# Antibody edits around a loop glutamine of a fungal DUF423 protein

A glutamine on a loop between helices is the most distinctive residue of this site, with both antibody chains gathered around it. The target is a DUF423 domain-containing protein from Fungi incertae sedis, and the binder is an antibody Fv.

Target: MPSNVLLKAAAILGGTSIGLCSYGSHSIKNIQGITERQIESWSTASKYQQFGALSLLCLYSISKTSAIKPKRISLSATLIFSGTLMFSGSIYLLVLNKDRFKFLGPVTPIGGLAMMAGWFALLF

Starting design: VH: QVQLVQSGAEVKKPGSSVKVSCKASGYTHTPYYISWVRQAPGQGLEYLGYITPEYGETNYNEKFKGRVTITADKSTSTAYMELSSLRSEDTAVYYCARGETYILDPTGIDVWGQGTMVTVSS VL: DVVMTQSPLSLPVTLGQPASISCRSSQSLDDFSIPTRLNWFQQRPGQSPRRLIYKASNRDSGVPDRFSGSGSGTDFTLKISRVEAEDVGVYYCMQYNKKLSTFGQGTKLEIK

All structures and binding changes here come from computation, with no measurement to confirm them. HC and LC mark the binder's heavy and light chains, each numbered sequentially.

At the start, that glutamine, target Q32, hydrogen bonds with HC Y33, HC Y47, LC S101 and the backbone of LC K99. HC I103 sits against a hydrophobic patch formed by target I28, I31, I34, V95 and L96. Each design is built from, and compared with, the best so far: the incumbent.

## Design 1: HC T101Y

HC T101Y is computed to be unfavorable. This CDR-H3 threonine rests against target G33, while the tyrosine variant cannot be placed reliably. Glycine allows a close approach to the backbone, which may leave no room for a ring.

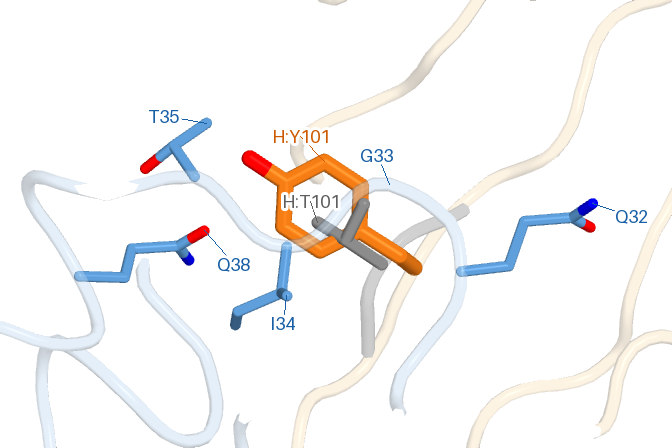
HC T101Y overlaid on the earlier pose, with the old side chain gray, the new one orange, and target Q32, G33, I34, T35 and Q38 blue. In every panel, a dashed line is a polar contact in that particular model; the text follows the consensus of the predictions, so the two can differ.

## Design 2: HC Y50F/E54R and LC N97L

With HC Y50F/E54R and LC N97L, the antibody is predicted to bind more weakly. In the incumbent, HC Y50 lies against target Q32 and G33, HC E54 forms a salt bridge with target K98, and LC N97 grazes target N30. Reversing the charge beside a lysine could hurt, but the new pose is uncertain and no edit is isolated.

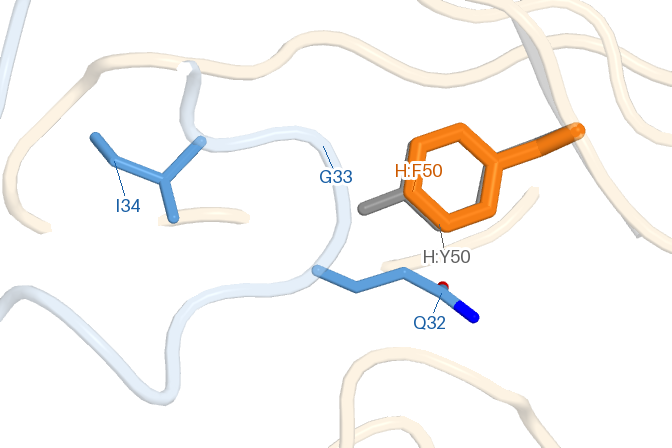
HC Y50F overlaid on the earlier pose, beside target Q32, G33 and I34.

## Design 3: HC Y50V/E100Y and LC R37Y

HC Y50V/E100Y with LC R37Y is computed to be unfavorable. It removes the ring beside target Q32 and G33, and the arginine that hydrogen bonds to the backbone of target N30. HC E100 has no lasting contact to lose. Without a dependable pose, the cause stays open.

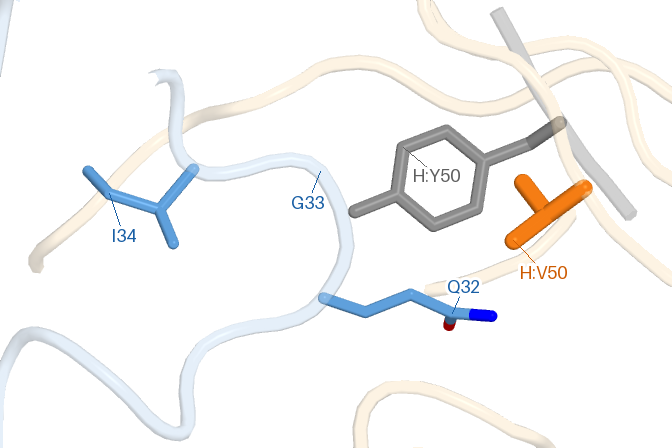
HC Y50V near target Q32, G33 and I34.

## Design 4: HC Y33W

Weaker binding is predicted for HC Y33W. The CDR-H1 tyrosine hydrogen bonds to target Q32 and covers both it and G33. Tryptophan is larger and lacks the hydroxyl, so it plausibly fits less well, though its placement is unresolved.

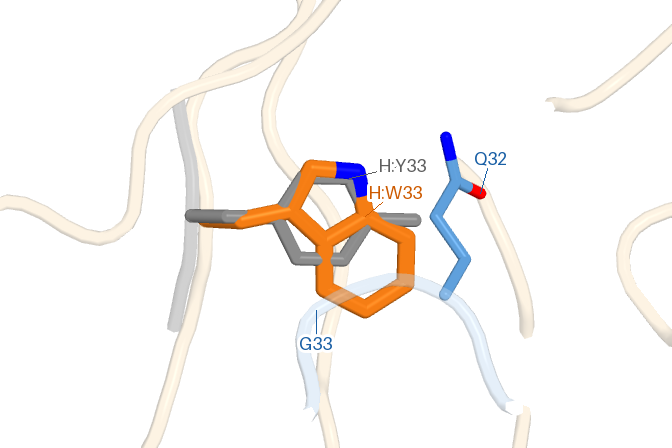
HC Y33W beside target Q32 and G33.

## Design 5: HC Y102E

HC Y102E leaves predicted binding about the same and is not kept. In CDR-H3, a ring resting on target N97 gives way to a hydrogen bond with that residue, apparently an even trade.

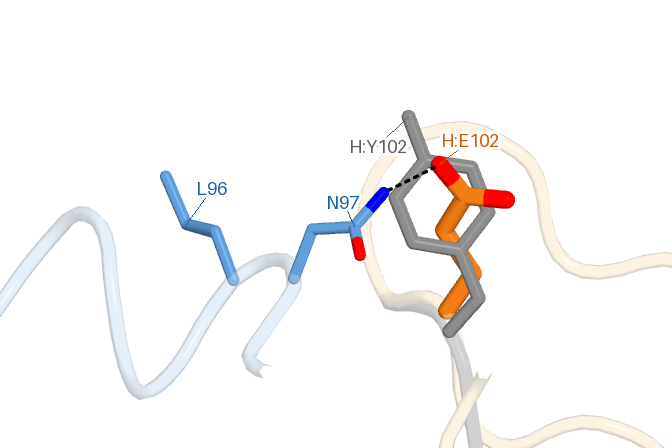
HC Y102E with target L96 and N97.

## Design 6: HC Y32F/Y33V/E57H

The HC Y32F/Y33V/E57H variant is predicted to bind more weakly. HC Y32 has no regular partner, but valine cannot supply the hydrogen bond from HC Y33 to target Q32. HC E57, in CDR-H2, lies along target T35 and E36 and bonds to the latter's backbone. Either of those two replacements could matter; the new pose is too uncertain to tell.

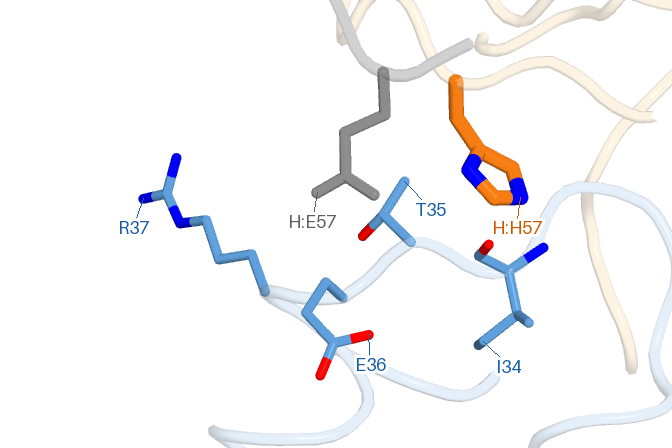
HC E57H near target I34, T35, E36 and R37.

## Design 7: HC T101L and LC Y96L/S101H

Together, HC T101L and LC Y96L/S101H are computed to be unfavorable. HC T101 touches target G33, while in CDR-L3, LC S101 hydrogen bonds to target Q32 and LC Y96 brushes it. Larger replacements for the threonine and serine might crowd the loop, though no reliable pose shows this.

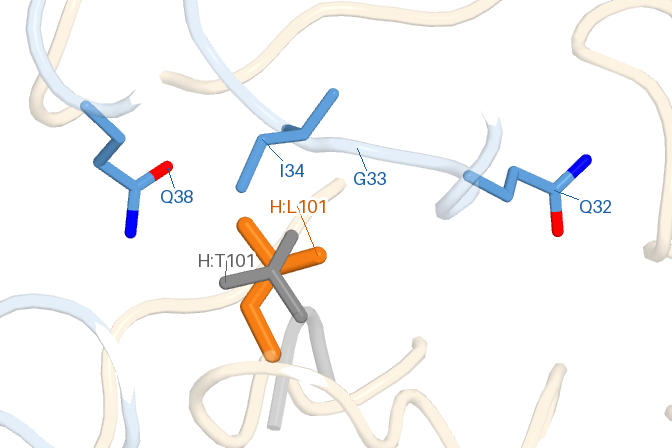
HC T101L overlaid on the earlier pose, with target Q32, G33, I34 and Q38.

## Design 8: HC E100V

With HC E100V, the antibody is predicted to bind far more tightly, and it replaces the start as incumbent. Neither side chain holds a steady target contact, so direct contacts do not explain the gain. Nearby, however, HC I103 gains a backbone-to-backbone hydrogen bond with target L96. A compact, uncharged, beta-branched residue may help CDR-H3 adopt a suitable shape.

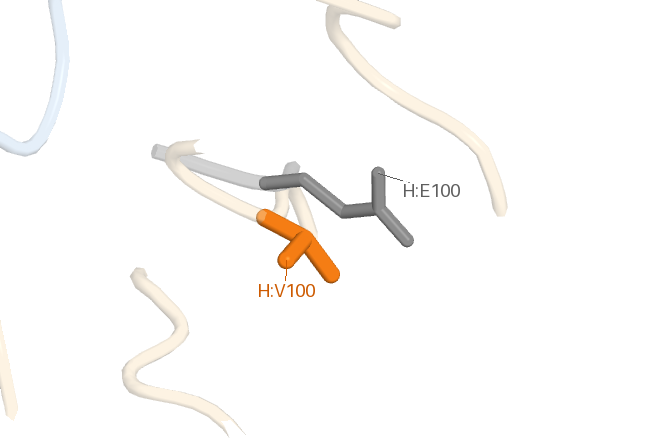
HC E100V, with no target residue close enough to draw.

## Design 9: HC P31S

HC P31S is computed to be favorable and is carried forward. The CDR-H1 proline leans on target K98, whereas serine hydrogen bonds through its backbone to target D99. Replacing proline frees a backbone NH and relaxes the local geometry, which may matter more than the added hydroxyl.

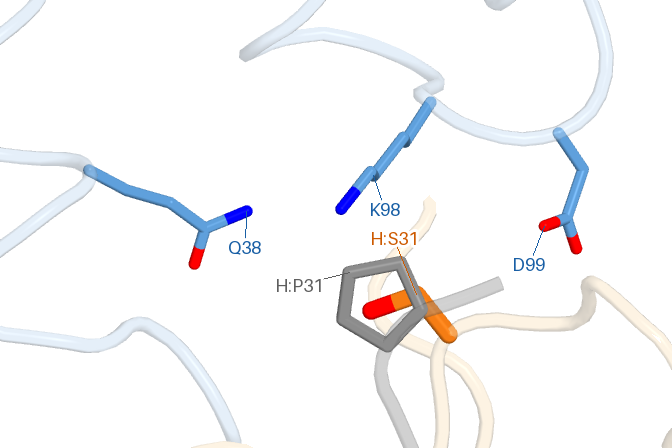
HC P31S near target Q38, K98 and D99.

## Design 10: HC I103T and LC D31Y/S33H

Much weaker binding is predicted for HC I103T with LC D31Y/S33H. The incumbent's HC I103 nestles among target I28, I31, V95 and L96. In CDR-L1, LC D31 skims target S27 and LC S33 meets target Y23. A smaller, polar residue on the hydrophobic patch is a reasonable suspect, but the edits come together and yield no trustworthy pose.

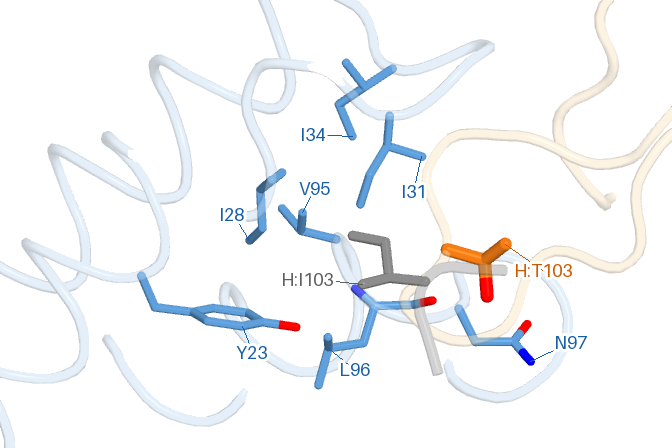
HC I103T overlaid on the earlier pose, among target residues including I28, I31, V95 and L96.

## Design 11: HC Y33L/L104G and LC Y96Q

HC Y33L/L104G plus LC Y96Q is computed to be strongly unfavorable. HC L33 still touches target Q32 and G33, but the hydrogen bonds from HC Y33 and Y47 to that glutamine disappear. HC G104 trades side-chain packing against target L96 for a backbone bond. LC Q96 bonds to target Q32, yet this and other new contacts apparently fail to compensate.

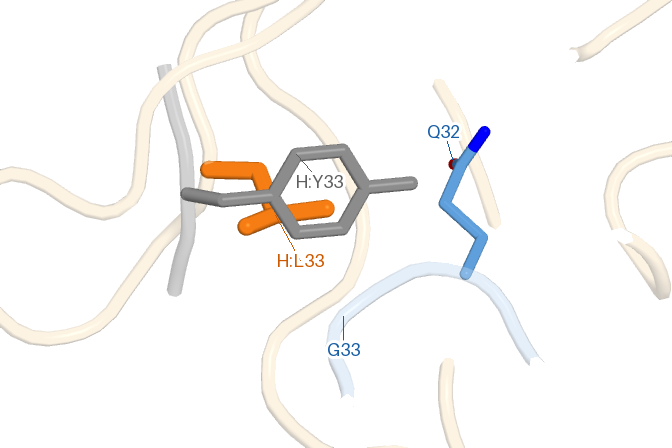
HC Y33L beside target Q32 and G33.

## Design 12: HC H29S

Predicted binding is essentially unchanged by HC H29S, so the incumbent stays. The CDR-H1 histidine only grazes target D99 and K102, while serine hydrogen bonds to that aspartate. Changes elsewhere may cancel the gain: HC Y55 loses its hydrogen bond to target R37, and HC E57 comes close to the like-charged target E36.

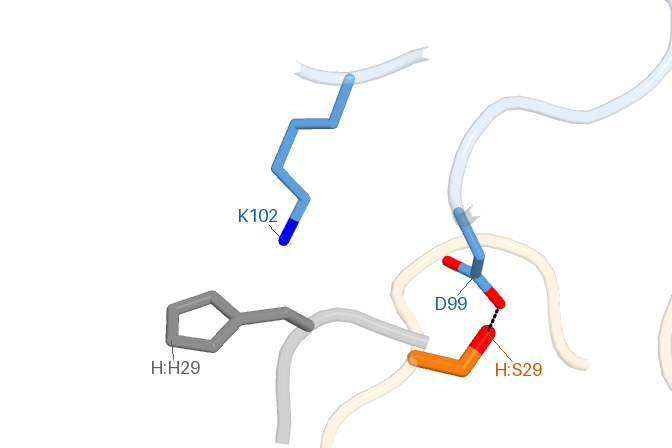
HC H29S with target D99 and K102.

## Design 13: HC Y33Q

The HC Y33Q variant is predicted to bind far more weakly. Glutamine still hydrogen bonds to target Q32 but no longer covers target G33. HC T101 also loses hold of that glycine, and HC Y47 loses its bond to target Q32. Despite new backbone bonds elsewhere, the result suggests that the tyrosine ring helps seat the whole loop.

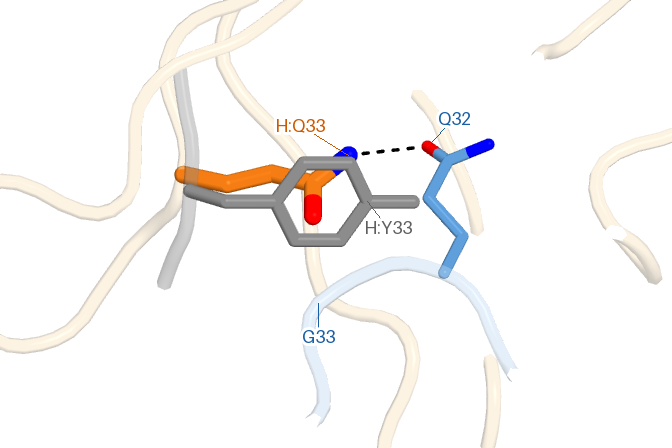
HC Y33Q beside target Q32 and G33.

## Design 14: HC T101N and LC K99R/S101P

Combining HC T101N with LC K99R/S101P is computed to be highly unfavorable. HC N101 keeps the backbone bond to target G33 and reaches target Q38. LC R99 gains a salt bridge with target E36 but gives up backbone bonds to target N30 and Q32. LC P101 merely touches target Q32 where serine bonds to it, and HC Y33 loses its bond there too. Stripping that glutamine of partners may outweigh the additions.

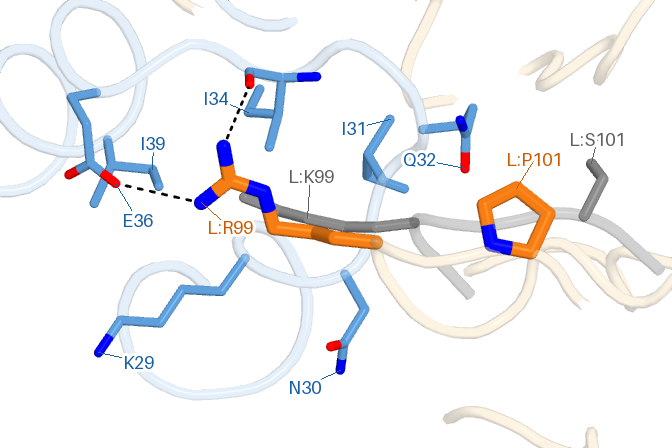
LC K99R/S101P among target residues including N30, Q32, I34 and E36.

## Design 15: HC H29S/T101A and LC S33G

With HC H29S/T101A and LC S33G, the antibody is predicted to bind more tightly, and all three edits are kept. HC S29 again bonds to target D99. HC A101 stays against target G33 without threonine's hydrogen bond. LC G33 replaces packing against target Y23 with a backbone bond, while LC F32 gains one to target S27 and LC K99 bonds to the backbone of target I31 and I34. Since HC H29S alone is neutral, the gain probably involves the other edits, whose shares cannot be separated.

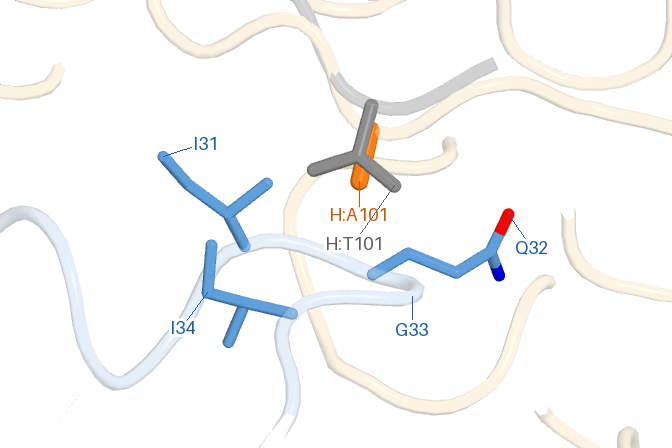
HC T101A near target I31, Q32, G33 and I34.

## The resulting antibody

Design 15 is the best overall, carrying HC H29S/P31S/E100V/T101A and LC S33G. It is predicted to bind far more tightly than the start, with a confidently modelled interface.

Final design: VH: QVQLVQSGAEVKKPGSSVKVSCKASGYTSTSYYISWVRQAPGQGLEYLGYITPEYGETNYNEKFKGRVTITADKSTSTAYMELSSLRSEDTAVYYCARGVAYILDPTGIDVWGQGTMVTVSS VL: DVVMTQSPLSLPVTLGQPASISCRSSQSLDDFGIPTRLNWFQQRPGQSPRRLIYKASNRDSGVPDRFSGSGSGTDFTLKISRVEAEDVGVYYCMQYNKKLSTFGQGTKLEIK

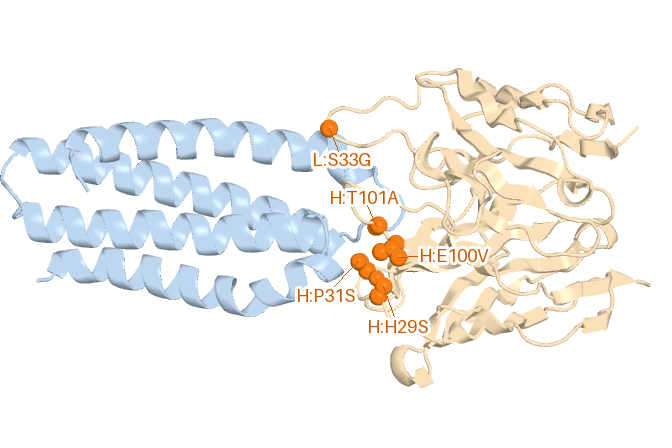
The final complex, with the target pale blue, the binder pale orange, and side chains that differ from the start as orange spheres.

## What this target wants

The predictions favor enclosing target Q32 and G33 with tyrosines at HC 33, 47 and 50, supported by LC S101 and the backbone of LC K99. HC Y33 has the clearest evidence, since neither tryptophan nor glutamine can stand in for it. The best model also keeps aliphatic HC I103 and L104 on the hydrophobic patch, although neither is edited alone.

Around that core, the predictions favor valine over glutamate at HC 100 and serine over proline at HC 31, with small polar CDR-H1 residues facing target D99. Small residues at HC 101 and LC 33 appear to suit the close approach, while HC 102 tolerates tyrosine or glutamate. The predictions argue against bulk at HC 101, against giving up the hydrogen bonds around target Q32 for peripheral contacts and, more tentatively, against a polar residue at HC 103.